Engineer: What surface does this nanobody cover on its target, a pyridoxamine 5'-phosphate oxidase family protein from Chloroflexota?

Analyst: A patch of strands, loops and helices, mixing nonpolar and charged side chains. Every structure and outcome here is a computed prediction, with no assay behind it.

Engineer: I number each chain sequentially, without an antibody scheme.

The target is: MFERNIEINMLNYARQRAIELLRSPQRVVLATSGPAGVQASEFPCEAIDLDLYLLLPRTSDHLFNLEHESTVTLLTSEWQLKGEAQIISPNAPDIELDLLREPGAEWCVLVRVDPCQVQIRREGGWGNLETIDLKSH

The starting nanobody is: QVQLQESGGGLVQAGGSLRLSCAASGTTLRNWVRGWYRQAPGKERELVAGINSGGRTYYADSVKSRFTISRDNAKNTVYLQMNSLKPEDTAVYYCAAIGESDTLTFYWGQGTQVTVSS

Folding the sequences together gives this model.
Amino acid sequence: MFERNIEINMLNYARQRAIELLRSPQRVVLATSGPAGVQASEFPCEAIDLDLYLLLPRTSDHLFNLEHESTVTLLTSEWQLKGEAQIISPNAPDIELDLLREPGAEWCVLVRVDPCQVQIRREGGWGNLETIDLKSH
Amino acid sequence: QVQLQESGGGLVQAGGSLRLSCAASGTTLRNWVRGWYRQAPGKERELVAGINSGGRTYYADSVKSRFTISRDNAKNTVYLQMNSLKPEDTAVYYCAAIGESDTLTFYWGQGTQVTVSS
Repeated sequence: MFERNIEINMLNYARQRAIELLRSPQRVVLATSGPAGVQASEFPCEAIDLDLYLLLPRTSDHLFNLEHESTVTLLTSEWQLKGEAQIISPNAPDIELDLLREPGAEWCVLVRVDPCQVQIRREGGWGNLETIDLKSH
Repeated sequence: QVQLQESGGGLVQAGGSLRLSCAASGTTLRNWVRGWYRQAPGKERELVAGINSGGRTYYADSVKSRFTISRDNAKNTVYLQMNSLKPEDTAVYYCAAIGESDTLTFYWGQGTQVTVSS
């Protein structure tokens, strides 16, 4: 019983660290796989808590891939994550994103990535990763 | 800096065809999504068609199979071939460009009128 409470507190701490890490406005590399092959492109990204939002042009090969494989990787210089991507209606209630206020947003589709695992790049480069395991909501 | 200029609009009878052109100046838009919006009086603008640098296209359901988008990177120009035109296609047509990796950067032209009479 006491060990379970310690585990819950450590998980809450890990989730809070991930929220703070992902909150910064940033550009991310989105990697998808599927019938269009492996695709990797950089996009502006906006985060709300643990949910990451990207605007992809309707012509993007990533969208064709996402129809068949929703597992994605997002990558920055400081972290990478594995998550599940969903195409979201921009008219959904309670979504308030700066990305949607741009004139070009009509050209795009909104994609939400729900992280499953975040790996933080530690001092010493690529081989030194701290892993934060997250469960989808 | 970047300027988009539409041409090829006009008056045409239903069932007819028009080809719209959009020339870009100021910089090459080779690695950009190029495309077309339209807006009819009293209606919201509608994304009609788009084409990325690799040739992947998007068409609105209302124009699918009747319209064809293409690009000529050497001329920095995109085209919209509009066949089997209907009165519902009457609108101002705007060409547009959006960054493939910078979806916050967006340019559009001044528009060209297309009128389809019955």

What does p.Ile51Val in CDR2 do?

Analyst: Predicted binding is essentially unchanged, so the starting sequence remains the working design. Both side chains only graze target Thr59, leaving little to lose with one methylene.

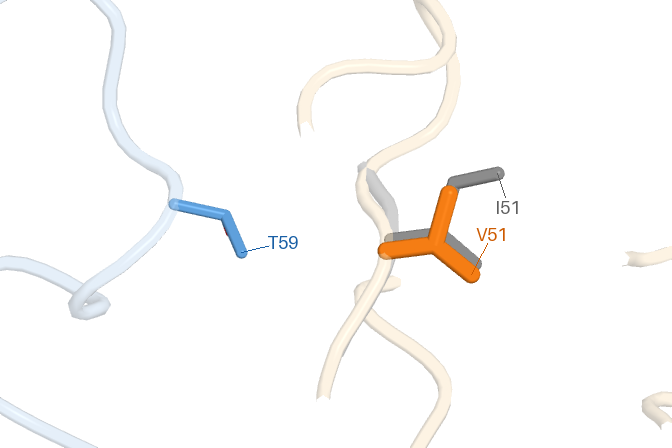
Binder p.Ile51Val beside target Thr59, with the old side chain gray, the new one orange and target residues blue. The close-ups each come from a single predicted structure, whose polar contacts are dashed; the text follows the consensus of the predictions, so the two can differ.

Engineer: And p.Ser101Leu with p.Leu104Ile in CDR3?

Analyst: This variant is expected to be a weaker binder and is set aside. Binder Ser101 makes a backbone hydrogen bond to target Arg27, while binder Leu104 rests against target Pro44, Leu99 and Glu102. The variant cannot be placed reliably, so its contacts and the cause are uncertain.

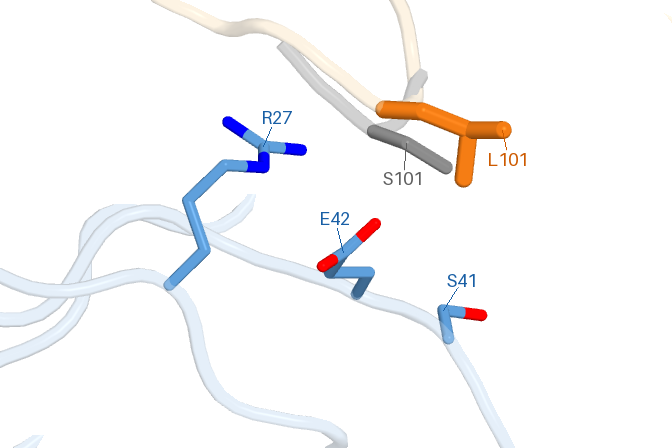
Binder p.Ser101Leu with target Arg27, Ser41 and Glu42.

Engineer: What about p.Ile98Leu, also in CDR3?

Analyst: It is predicted to boost binding and enters the working design. Isoleucine lies against target Gly104 and Trp107, whereas leucine meets target Pro57. They are equally large, so moving the branch away from the backbone presumably suits this nonpolar patch.

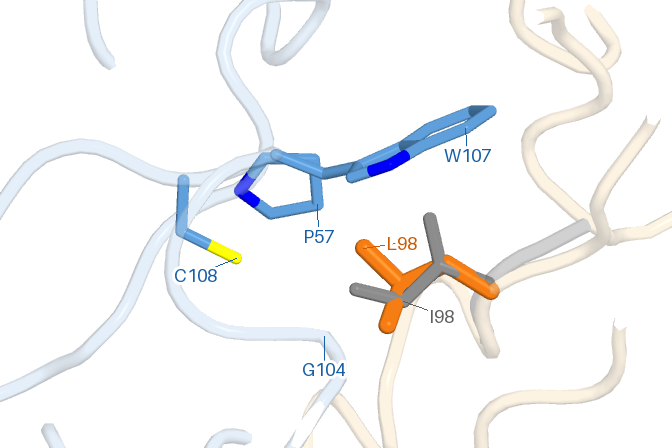
Binder p.Ile98Leu with target Pro57, Gly104, Trp107 and Cys108.

Engineer: Suppose p.Thr57Ser in CDR2 accompanies p.Leu98Gly?

Analyst: The pair is predicted to diminish binding, so both are dropped. Binder Thr57 only brushes target Thr59, while binder Leu98 leans on target Pro57. Losing the leucine side chain is a plausible cause, but the substitutions come together and the variant's pose is too uncertain to read.

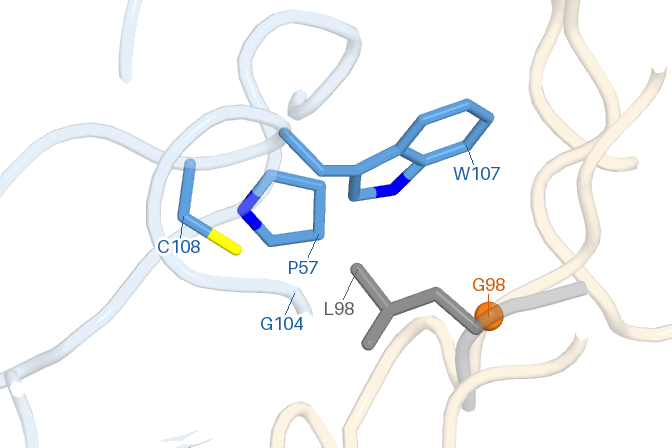
Binder p.Leu98Gly with target Pro57, Gly104, Trp107 and Cys108.

Engineer: How does p.Gly54Arg in CDR2 fare?

Analyst: Predicted binding stays level, and glycine remains. It has no consistent contact, while arginine forms a salt bridge with target Asp61. Binder Arg56 already pairs with that aspartate, which may leave little for a second positive charge to add.

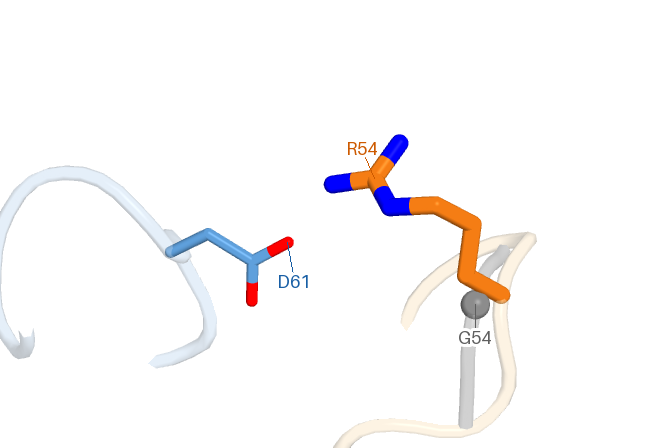
Binder p.Gly54Arg with target Asp61.

Engineer: What happens with p.Val33Asp in CDR1?

Analyst: We expect a stronger binder, and it becomes the working design. Valine touches target Pro57 and Trp107. Aspartate stays against Trp107 and hydrogen-bonds to target Thr59, whose hydroxyl is a natural partner for a carboxylate. That bond may explain the gain, even though binder Thr103 loses its hold on target Leu55 and Pro57.

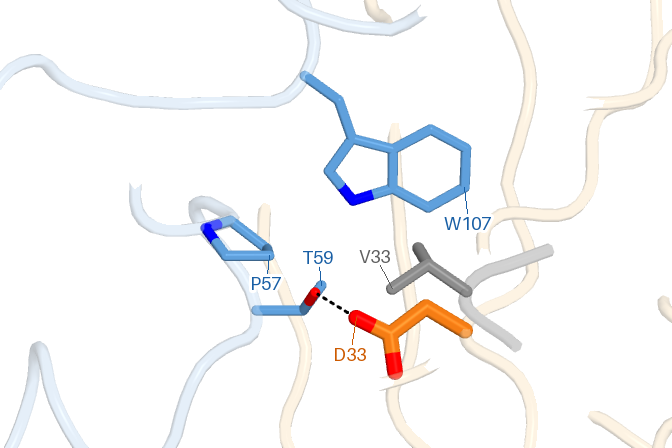
Binder p.Val33Asp with target Pro57, Thr59 and Trp107.

Engineer: And p.Thr103Pro plus p.Leu104Ala in CDR3?

Analyst: Together they are predicted to boost binding, and both are carried forward. Binder Thr103 only skims the surface by now. Proline there nestles against target Pro44, Leu55 and Gly104, with a backbone-to-backbone hydrogen bond to Gly104. Binder position 104 gives up most of its contact with target Glu102, and binder Ser101 gains target Phe43. A rigid, nonpolar ring plausibly suits this spot, though the credit belongs to the pair.

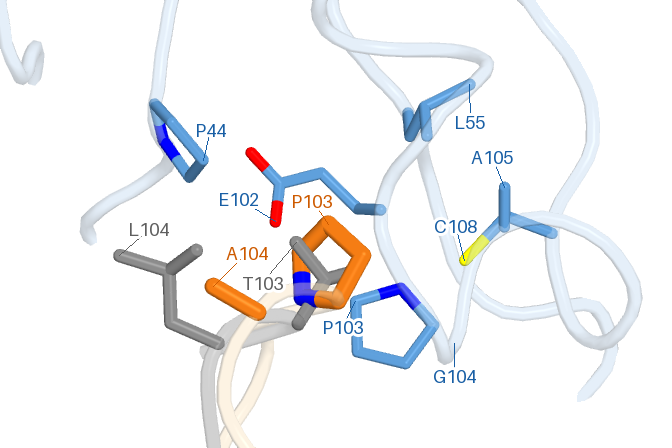
Binder p.Thr103Pro and p.Leu104Ala with target Pro44, Leu55, Glu102, Pro103 and Gly104.

Engineer: What about p.Ser101Ile with p.Asp102Gln in that loop?

Analyst: The variant is expected to be a weaker binder and is not kept. Serine touches target Phe43, while isoleucine also reaches target Pro44, Leu55, Pro57 and Cys108. Glutamine trades aspartate's salt bridge to target Arg27 for a backbone hydrogen bond and meets target Pro44, Leu99 and Glu102, while binder Glu100 takes over the bridge. Binder Pro103, however, loses Pro44, Leu55 and its backbone bond. The new contacts seem to displace more useful ones.

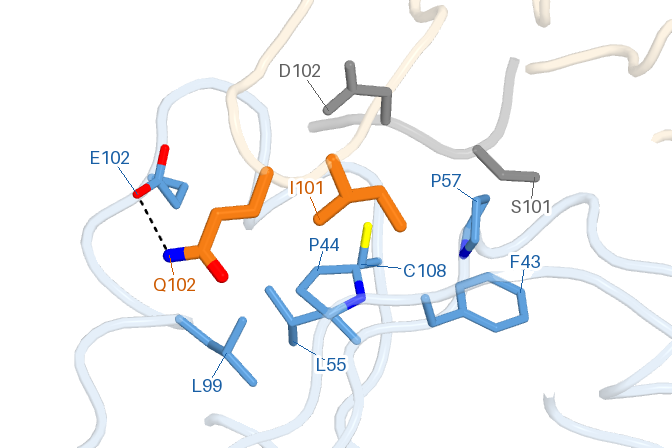
Binder p.Ser101Ile and p.Asp102Gln with target Phe43, Pro44, Leu55 and Pro57, the old binder overlaid on the new pose.

Engineer: How does p.Gly54Arg behave in the current working design?

Analyst: Again there is no appreciable change in predicted binding, so glycine stays. The same salt bridge to target Asp61 appears where there was no lasting contact, and it still seems redundant.

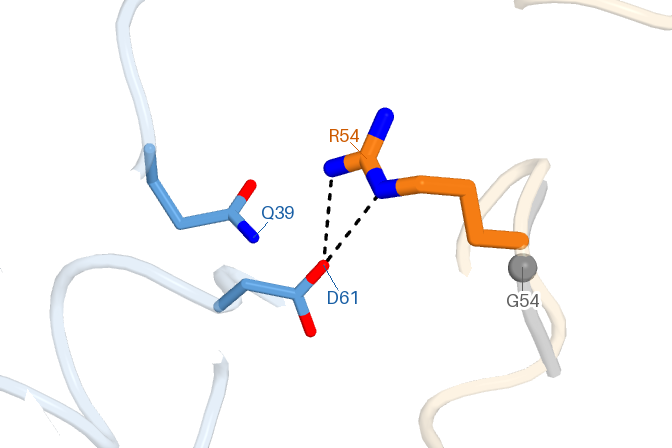
Binder p.Gly54Arg with target Gln39 and Asp61.

Engineer: And p.Asp33Glu with p.Arg34Lys in CDR1?

Analyst: They are predicted to diminish binding sharply and are discarded. Glutamate keeps aspartate's contacts with target Thr59 and Trp107 and adds target Pro57. Lysine, like arginine, hardly reaches Trp107. Binder framework residues Tyr37 and Leu47 even gain contacts with target Glu106 and Arg58, respectively. The contacts do not explain the drop, and neither substitution can be singled out.

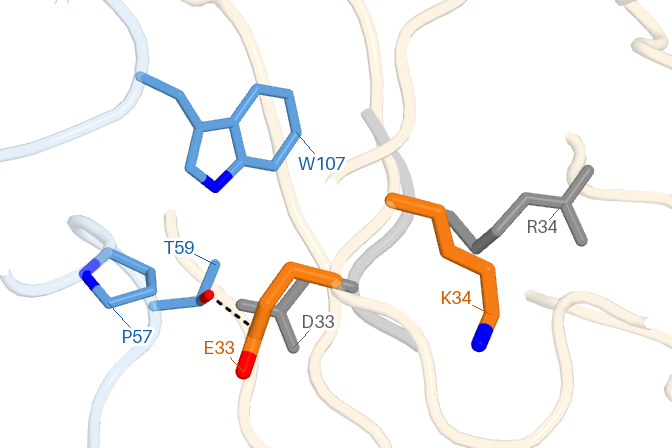
Binder p.Asp33Glu and p.Arg34Lys with target Pro57, Thr59 and Trp107.

Engineer: What do p.Gly99Leu and p.Thr105Leu do in CDR3?

Analyst: They give what is expected to be a stronger binder, and both join the working design. Neither position consistently touches the target, before or after. Binder Glu100, though, now lies against target Phe43 and Pro57 and hydrogen-bonds to target Ser60, while binder Ser101 leaves Phe43. The effect is probably indirect, through the shape of the loop.

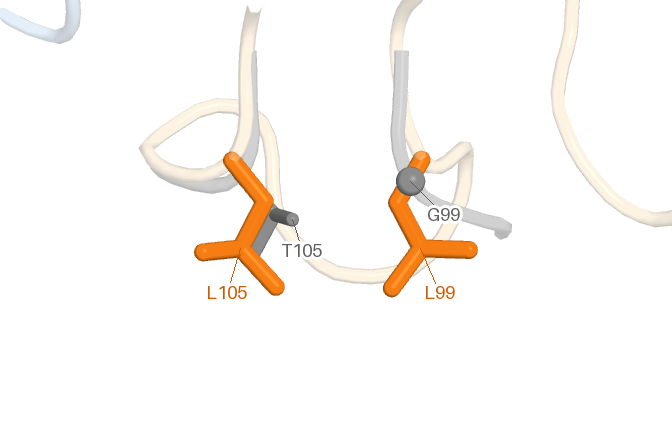
Binder p.Gly99Leu and p.Thr105Leu, with no target residue near enough to draw.

Engineer: What about p.Arg56Gly in CDR2 with p.Ala97Phe in CDR3?

Analyst: This combination is predicted to diminish binding and is dropped. Binder Arg56 lies along target Phe64 and forms a salt bridge with target Asp61, and glycine can do neither. Phenylalanine, like alanine, only grazes target Trp107, although binder Ala96 gains contact there. Losing the arginine is the likelier cause, but no variant isolates it.

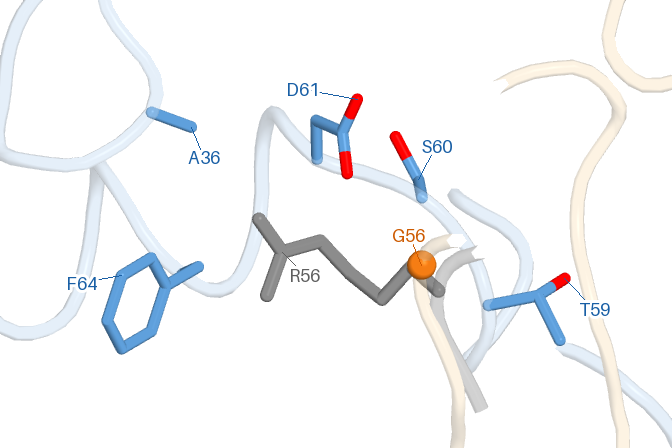
Binder p.Arg56Gly with target Thr59, Asp61 and Phe64.

Engineer: And p.Ala96Tyr with p.Phe106Tyr, at the two ends of CDR3?

Analyst: A much weaker binder is expected, so the working design stands. Binder position 96 scarcely touches target Trp107 either way. Tyrosine at binder position 106 keeps phenylalanine's contacts with target Pro103, Gly104 and Trp107 and adds a hydrogen bond to the tryptophan. But binder Asp33 and Leu98 lose contact with Trp107, and binder Tyr37 loses its bond to that residue's backbone. The added bulk may disturb the fit around it.

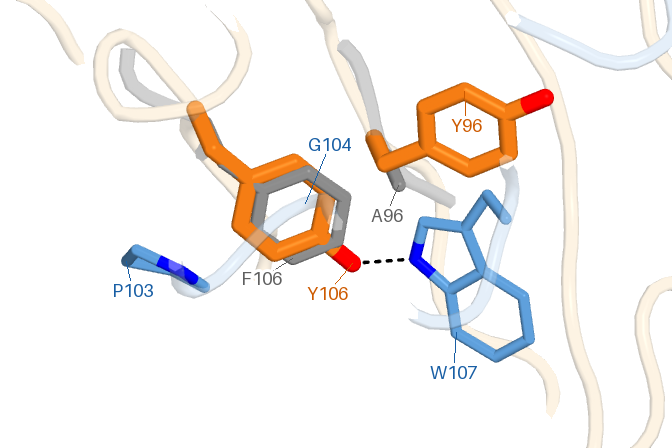
Binder p.Phe106Tyr and p.Ala96Tyr with target Pro103, Gly104 and Trp107.

Engineer: How about p.Ser101Thr with p.Phe106Pro?

Analyst: Binding is predicted to diminish, and neither is kept. Threonine preserves serine's backbone bond to target Arg27 and adds target Glu42. Proline retains target Pro103 and Gly104 but loses phenylalanine's contact with target Trp107. Contact with target Glu102 also shifts from binder Pro103 to binder Ala104. The missing aromatic contact may matter, though either substitution could contribute.

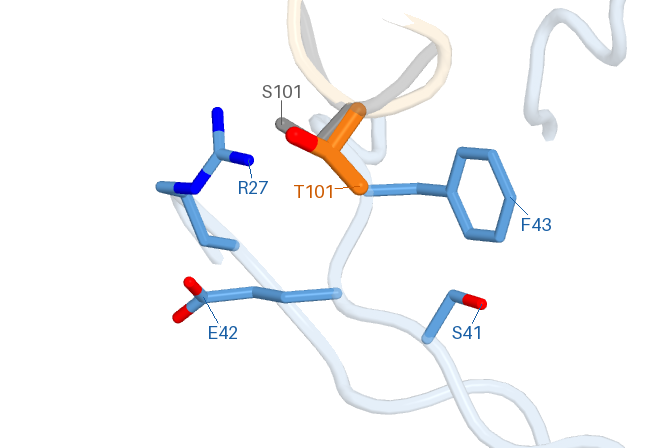
Binder p.Ser101Thr with target Arg27, Ser41, Glu42 and Phe43.

Engineer: And p.Leu98Tyr?

Analyst: It is expected to be a weaker binder, so leucine stays. Leucine now touches target Pro57 and Trp107, and tyrosine adds target Gly104 and Cys108. Yet binder Pro103 loses its packing against target Leu55 and Gly104, and binder Glu100 switches its hydrogen bond from target Ser60 to Ser41. The larger ring probably crowds the loop.

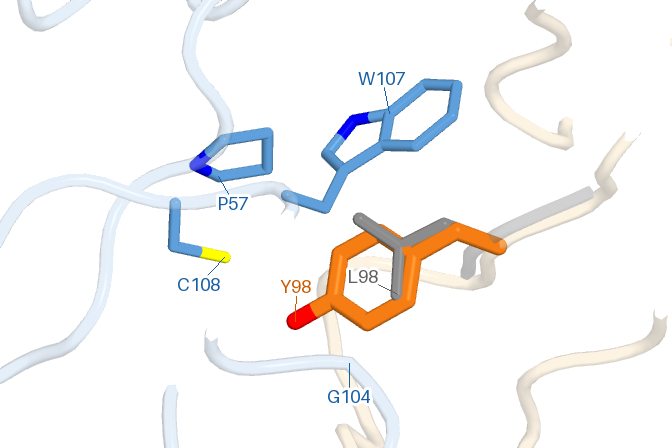
Binder p.Leu98Tyr with target Pro57, Gly104, Trp107 and Cys108.

Engineer: Which design is best overall?

Analyst: The one carrying p.Val33Asp, p.Ile98Leu, p.Gly99Leu, p.Thr103Pro, p.Leu104Ala and p.Thr105Leu. It is expected to be a much stronger binder than the start, and its interface is modelled with confidence.

Its sequence is: QVQLQESGGGLVQAGGSLRLSCAASGTTLRNWDRGWYRQAPGKERELVAGINSGGRTYYADSVKSRFTISRDNAKNTVYLQMNSLKPEDTAVYYCAALLESDPALFYWGQGTQVTVSS

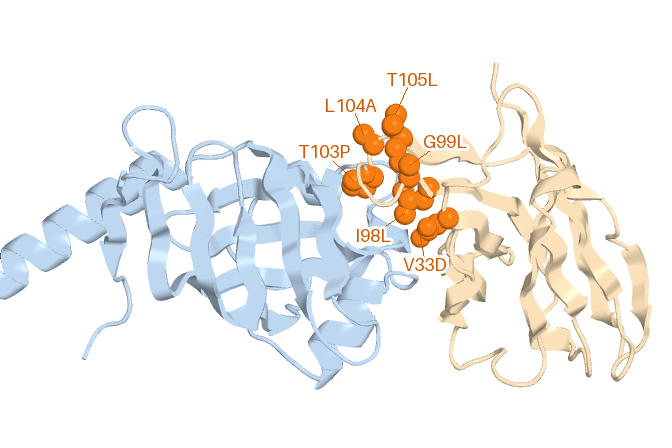
The final complex, target pale blue and binder pale orange, with side chains that differ from the start as orange spheres.

Engineer: So what does this target want from a binder?

Analyst: The predictions favor a close fit around target Trp107, supplied by binder Asp33, Tyr37, Leu47, Leu98 and Phe106. Binder position 98 does best with a medium-sized nonpolar side chain, leucine over isoleucine or tyrosine, and position 33 with a short acid reaching target Thr59. The favored CDR3 sets proline against target Pro44 and Leu55, and glutamate near target Ser60, with leucines at binder positions 99 and 105 apparently helping indirectly. Binder Arg45 and Arg56 supply positive charges for target Glu106 and Asp61, while binder Asn52 and Tyr58 meet target Thr59.

They discourage crowding Trp107 or displacing binder Pro103. Every variant that enlarges binder Ser101 or replaces binder Phe106 is predicted to be weaker, though each carries a second substitution. An extra arginine facing target Asp61 brings no predicted gain, and added contacts tend to disappoint when they cost the neighboring residues theirs.